Interviewer: The target is the phage gp6-like head-tail connector protein: MKVSELTVAELASYCRIAEPTPEDLSFLSQALAATKAYIKSYTGLNDESVDKHDDFVIVVYILVQDMYDNRAMYIDSHIVPNATVETILGMHSVNLL

The starting minibinder is: SEVREVELKSGLVVVFYLPEEGEDEVEASFFFPKIFLPELEEIIEEAVREVEKVLRRELGRKVRVKRAEVQLKPGSIFGQVNLRLELEEN

Predicted complex (target, then binder):
Amino acid sequence: MKVSELTVAELASYCRIAEPTPEDLSFLSQALAATKAYIKSYTGLNDESVDKHDDFVIVVYILVQDMYDNRAMYIDSHIVPNATVETILGMHSVNLL
Amino acid sequence: SEVREVELKSGLVVVFYLPEEGEDEVEASFFFPKIFLPELEEIIEEAVREVEKVLRRELGRKVRVKRAEVQLKPGSIFGQVNLRLELEEN
């Protein structure tokens, strides 16, 4: 599966939301867009290059689920970057970070 | 009221609700990666313009955004922008 093929419905399912409200869908839409932008900026890759790496789908799931699970606490600075996310992004980054 | 989404050049998605008859404010929001902070002012300006375009199209009247109040909610990787847009008839 490619990052560009991910839908809000698939993210709702991953987050275990049985009957998402309009507010849930709006949140997930915003989170998906922000996460895609984050991956591109972190790695320096364009959309086509991001889609070549299936494990970026895992990164999207982790980040969006984290945002959703902690939506009441999102502004809390105690949330730290996930080591798995940084490993995957680092493996494919052209920015050599 | 009805939800609308608009995609910005950065790929970020702004979500807002169409105002009901007689309402002169719209609330909109989007998440952004914190690494976009240096460009955030320009992204907010684009968001306001794009929301205004949708409002003018959907409401069937000549409205414009008179004032935009910005609230920034920080996080570790992502921040959230909340906008309160005051409307006026043009």

All structures and effects on binding discussed here are computed predictions, not laboratory measurements.

The first mutant carries S29I and V63I. Binder S29 hydrogen-bonds to target Q30, while V63 has no stable contact. Does the binder bind better?

Designer: No, it is predicted to bind worse, so the starting design remains the incumbent. I29 bonds to target Q30 through the backbone, and binder F30 loses its own backbone bond there. Removing serine's hydroxyl may matter, but V63I could contribute too.

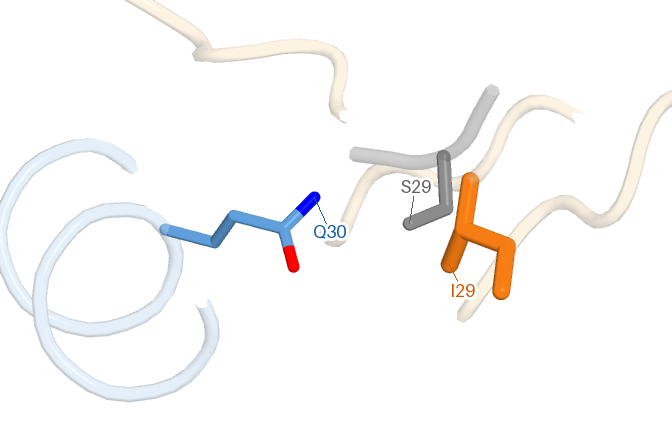
S29I beside target Q30, with the old side chain gray, the new one orange and target residues blue. Here and below, any dashes link polar atoms that lie close in one sampled model; only those that persist from model to model count as bonds in the text.

Interviewer: Next come L12F, F36Y, K73L and F78L. Binder L12 rests on target A34, F36 on A37, and K73 grazes I75. Binder F78 sits against target A34, T35, Y38, L63 and M67. What is the consequence for binding?

Designer: Greatly reduced binding is predicted, with no reliable placement of the binder. Leucine may underfill the F78 site, or the larger side chains may crowd the target's alanines.

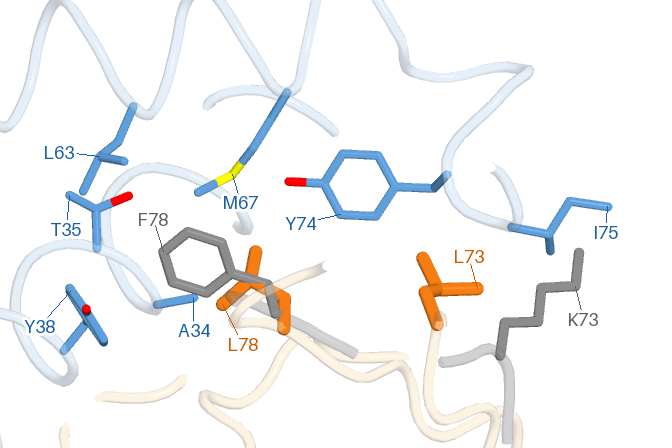
F78L and K73L, with target residues including Y38, L63, M67 and I75.

Interviewer: Take F30N, P33Y, P74V and F78S. Binder F30 has its backbone bond to target Q30, P33 lies on A37 and Y38, P74 brushes I75, and F78 fills that largely hydrophobic site. Is binding preserved, improved or reduced?

Designer: Sharply reduced in the prediction, and no dependable pose emerges. Serine cannot replace the nonpolar surface of F78, though any of the changes could be responsible.

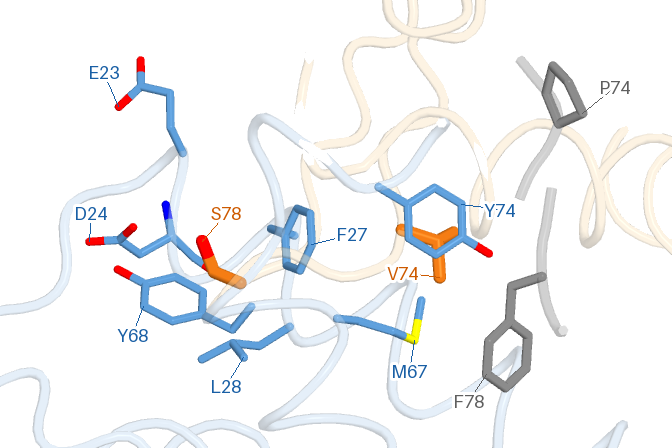
F78S and P74V laid onto the incumbent's pose, with target F27, M67, Y68 and Y74.

Interviewer: Does it bind better with F30E alone, at the position whose backbone bonds to target Q30?

Designer: No, it is predicted to be far worse, without a credible pose. Glutamate could make the same backbone bond, so that contact doesn't explain it. Side chains alternate direction along a strand, and both neighbours face the target, so I infer that F30 supports the binder's own core, where a charge would be costly.

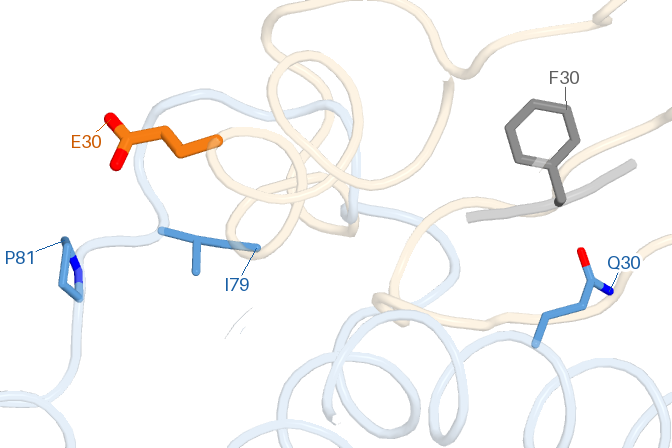
F30E laid onto the incumbent's pose, with target Q30, I79 and P81.

Interviewer: Now G11M, F36S, I77L and G79Y. Binder G11 skims target A33, F36 covers A37, I77 meets Y38 and P81, and G79 has no regular partner. Sum up the effect.

Designer: Reduced predicted binding. M11 still skims target A33, S36 hydrogen-bonds to S41, L77 keeps only Y38, and Y79 finds no partner. Binder V13 and the S29 backbone gain contacts with target Q30, and I35 reaches Y42, but F30 loses its bond and F78 loses target L63. The gains may not repay the lost hydrophobic packing.

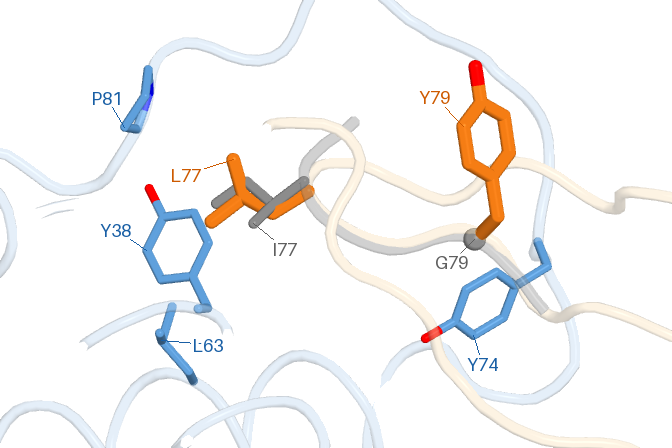
I77L and G79Y, with target Y38, L63, Y74 and P81.

Interviewer: Consider L12I, S29P, P74K and F78A. Binder L12 touches target A34, S29 bonds to Q30, P74 grazes I75, and F78 occupies its site by Y38 and M67. Does binding hold, rise or fall?

Designer: Predicted binding falls steeply, and the binder's placement is uncertain. Alanine removes the F78 ring, while proline removes a backbone hydrogen-bond donor from a strand. Either could be damaging.

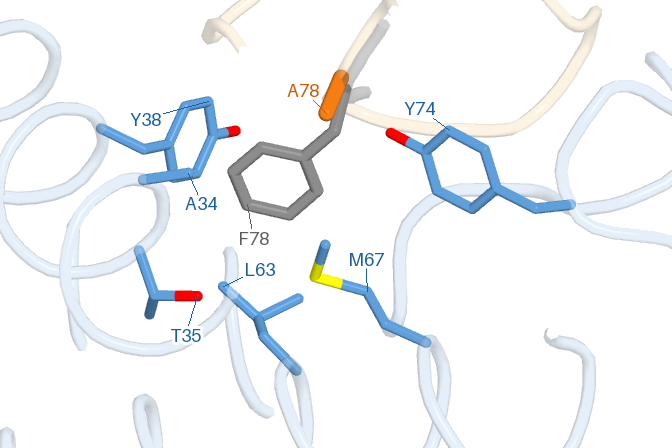
F78A laid onto the incumbent's pose, with target A34, T35, Y38, L63 and M67.

Interviewer: What about E5D, F31M, I77V and F78N? Binder E5 hydrogen-bonds to target S29, F31 lies against F27, Q30 and M67, and I77 and F78 both meet Y38. Is binding better?

Designer: No, far worse as modelled, with no trustworthy pose. A polar amide probably suits the F78 site poorly, but its effect isn't isolated.

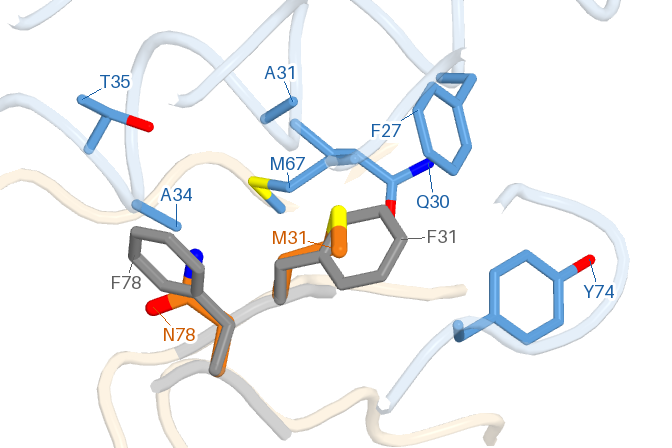
F31M and F78N, with target F27, Q30, A34 and M67.

Interviewer: Then S29N, F30H, F31R and F78D. Binder residues 29 to 31 all contact target Q30, and F31 and F78 share target M67. How would you summarise this mutant?

Designer: Much weaker predicted binding, and no convincing complex. Putting charges where phenylalanines met nonpolar surface probably costs too much in lost hydration.

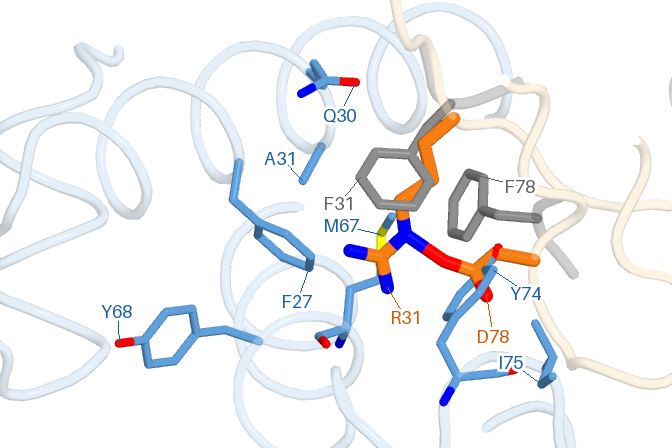
F31R and F78D laid onto the incumbent's pose, with target F27, Q30, M67 and Y74.

Interviewer: Next are F31L and Q80M. Binder F31 touches target F27, Q30 and M67, while Q80 just reaches Q30. Is binding preserved, improved or reduced?

Designer: Improved, by prediction, and this mutant becomes the incumbent. The pose shifts, with L31 against target F27, Q30, A31 and Y74, and M80 on F27. Binder P33 gains target A34, K73 gains Y74, and the backbone bond to Q30 passes from binder F30 to S29. A smaller leucine and a less polar methionine may fit better around target F27, though neither can take the credit alone.

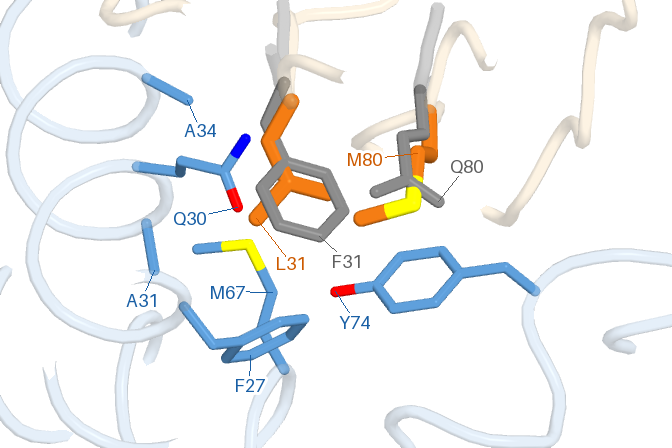
F31L and Q80M, with target F27, Q30, A31 and Y74.

Interviewer: Binder Q71, on the fourth strand, has no lasting target contact. Does Q71N bind better?

Designer: No, the prediction is about the same, so the change isn't kept. The pose moves, but N71 also lacks a partner, which may be why shortening the amide matters little.

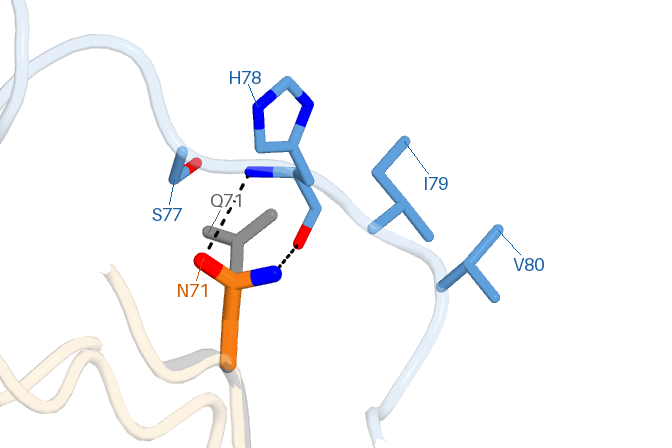
Q71N with the old binder laid onto the new pose, showing target S77, H78, I79 and V80.

Interviewer: Now E5A, F30N, I35V and S76A. Binder E5 bonds to target S29, F30 now only brushes Q30, I35 rests on Y38 and S41, and S76 has no stable contact. What happens to binding?

Designer: It is predicted to drop greatly. A5 loses the hydrogen bond and V35 merely grazes target S41, while N30 and A76 behave much as before. Binder Y17 gains a bond to target E23. The lost contacts could explain the drop, as could disturbing the core at position 30.

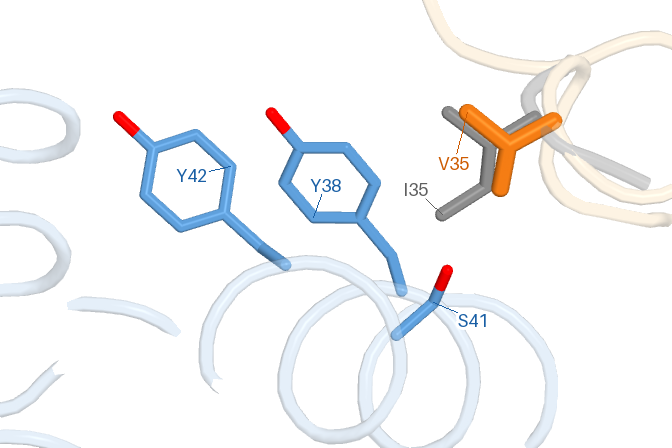
I35V, with target Y38, S41 and Y42.

Interviewer: Binder P33 lies against target A34, A37 and Y38. Following P33W, is binding maintained, strengthened or weakened?

Designer: Severely weakened in the prediction, with no reliable pose. The target's alanines let the binder approach this helix closely, probably leaving too little room for tryptophan. Proline's hold on the backbone may matter too.

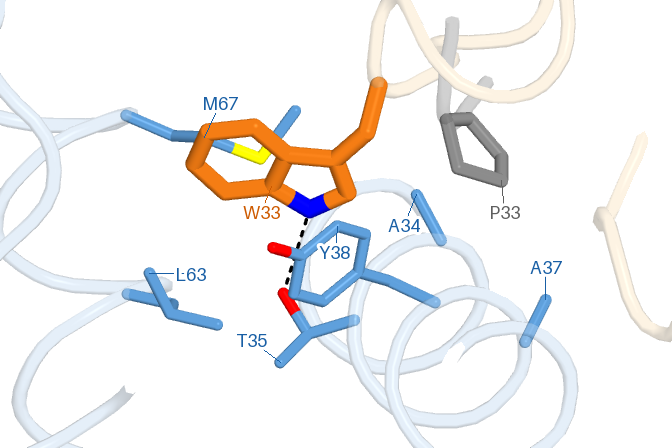
P33W, with target A34, A37 and Y38.

Interviewer: Take L12I, L31T, F36H and F78M. Binder L12 touches target A34, L31 the patch around F27, F36 A37, and F78 the site by L63 and M67. What is the result?

Designer: Greatly reduced predicted binding, and the binder cannot be placed with confidence. Threonine and histidine add polarity at nonpolar contacts, and methionine lacks phenylalanine's flat ring. Their contributions can't be separated.

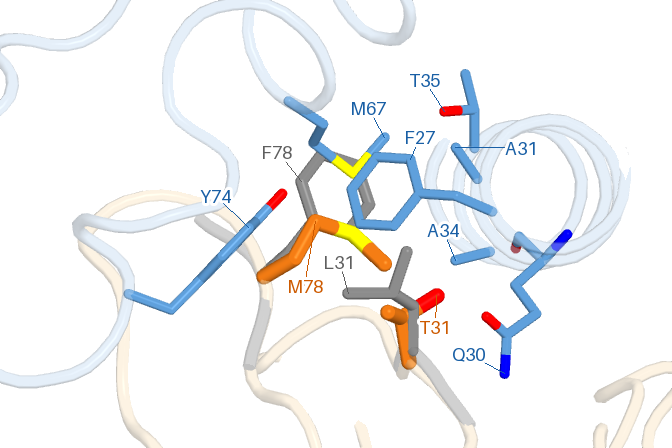
L31T and F78M laid onto the incumbent's pose, with target F27, A31, A34, M67 and Y74.

Interviewer: Next come S10N, E27M, I35M and K62N. Binder S10 grazes target A37, I35 meets Y38 and S41, and E27 and K62 have no regular partners. Does this bind better?

Designer: Yes, it is predicted to, and all these changes enter the incumbent. N10 and M35 keep their predecessors' partners, M27 and N62 gain none, and binder P33 loses target A34. The contacts don't explain the improvement.

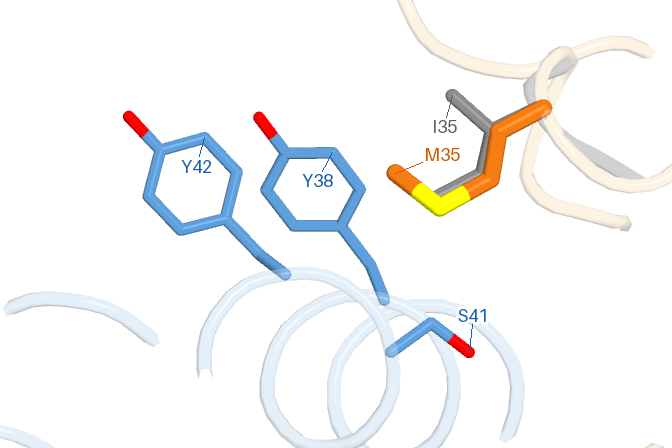
I35M with the old binder laid onto the new pose, showing target Y38, S41 and Y42.

Interviewer: Q71N comes up again on this incumbent, where Q71 still has no stable contact. What is its effect here?

Designer: Essentially unaltered predicted binding, so Q71 stays. Once more, neither amide engages the target.

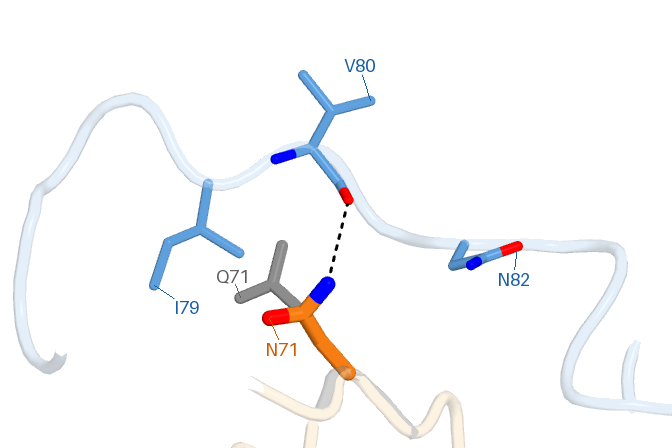
Q71N with the old binder laid onto the new pose, showing target I79, V80 and N82.

Interviewer: Binder V13, on the second strand, touches target A33. Is binding preserved, improved or reduced with V13I?

Designer: Preserved, as modelled, and V13 is retained. In a shifted pose, I13 keeps target A33 and adds packing and a backbone hydrogen bond with Q30. There seems to be room for either branched side chain, but extra contacts need not bring a benefit.

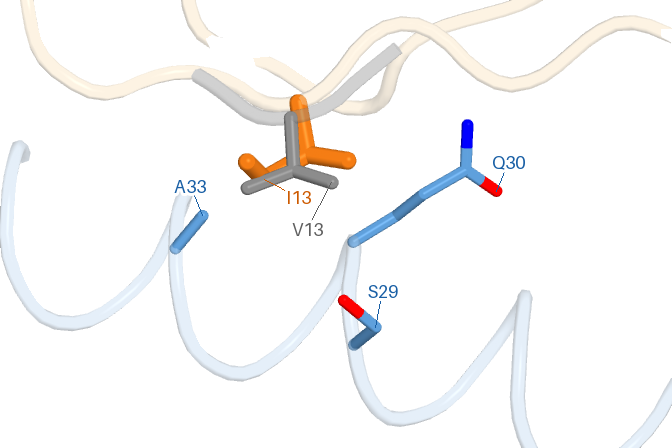
V13I, with target S29, Q30 and A33.

Interviewer: Binder M35, in a loop, rests on target Y38 and S41. Does M35T bind better?

Designer: No, about the same in the prediction, so M35 stays. The pose adjusts, T35 hydrogen-bonds to target S41, and binder P33 regains target A34. These may offset the lost packing, which suggests that methionine itself isn't essential.

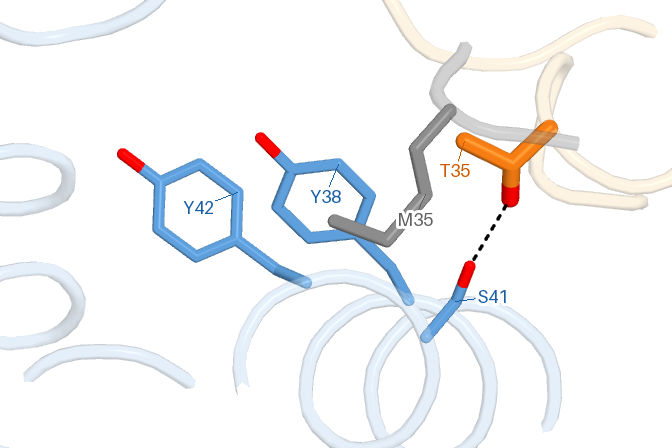
M35T, with target Y38, S41 and Y42.

Interviewer: Binder P74, on the fourth strand, now lies against target V85. Summarise the consequence of P74E.

Designer: Enhanced predicted binding, making this the incumbent. E74 only brushes target M73, and binder P33 picks up target A34. No salt bridge appears, so glutamate's own contacts hardly explain the gain. Removing proline may let the strand settle more favorably.

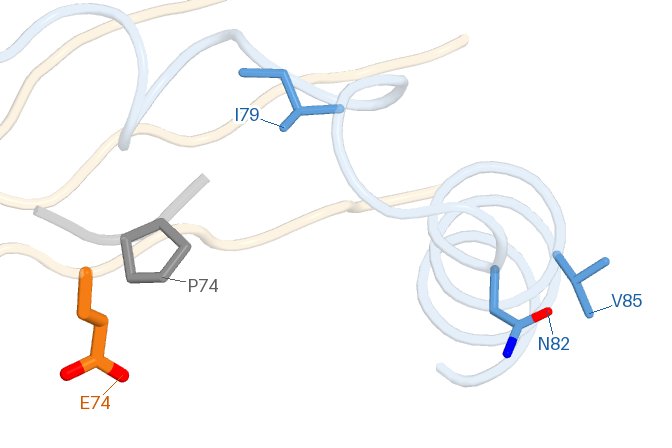
P74E, with target I79, N82 and V85.

Interviewer: Now M35P, K73F, E74P and I77P. Binder M35 touches target Y38 and S41, K73 rests on Y74, E74 brushes M73, and I77 meets Y38. Does binding hold, rise or fall?

Designer: It is predicted to fall sharply. The pose shifts, with P35 and P77 on target Y38, F73 only grazing Y74, and P74 skimming I79. Binder V13 gains target Q30, but L31 and M80 both lose target Y74. The prolines may distort the backbone supporting that patch, and E74P undoes a change that helped on its own.

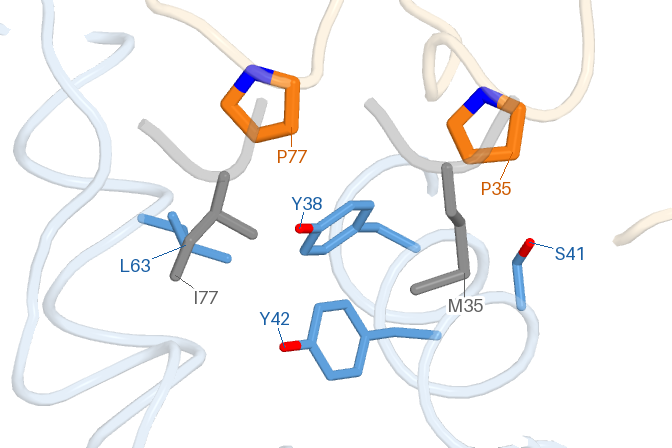
M35P and I77P, with target Y38, S41, Y42 and L63.

Interviewer: Which design comes out best overall?

Designer: The incumbent carrying S10N, E27M, F31L, I35M, K62N, P74E and Q80M. It is predicted to bind far better than the start, with a confidently modelled interface. Its sequence is: SEVREVELKNGLVVVFYLPEEGEDEVMASFLFPKMFLPELEEIIEEAVREVEKVLRRELGRNVRVKRAEVQLKEGSIFGMVNLRLELEEN

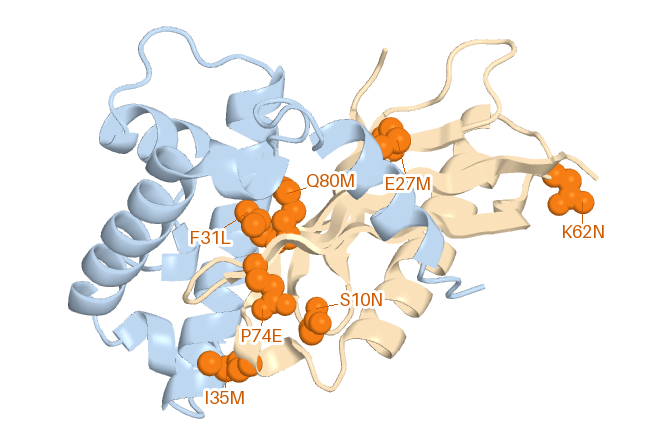
The final complex, with the target pale blue, the binder pale orange and side chains that differ from the start as orange spheres.

Interviewer: What does this target want from a binder?

Designer: The predictions favor a mostly hydrophobic sheet laid against the target's helices. At its centre, binder F78 meets target A34, T35, Y38, L63 and M67, with a backbone bond to Y74. Every mutant replacing that phenylalanine fares far worse, though each carries other changes. Nearby, leucine at binder position 31 and methionine at 80 are favored as a pair, covering target F27 and Y74.

Around them, binder L12, V13, V15, F36 and I77 supply nonpolar packing, and compact P33 fits against target A34, A37 and Y38. Binder E5 and S29 offer hydrogen bonds to target S29 and Q30 respectively, K73 lies on target Y74, and I44 and V70 reach target L96 and V94. Binder position 35 accepts either methionine's packing or threonine's hydrogen bond, and 74 does better with glutamate than proline.

The predictions argue against great bulk at binder position 33 and against a charge in place of F30, which probably supports the fold. More tentatively, because the changes come in groups, they also disfavor polar side chains at 31 and 78, and new prolines in the strands and loops that face the target.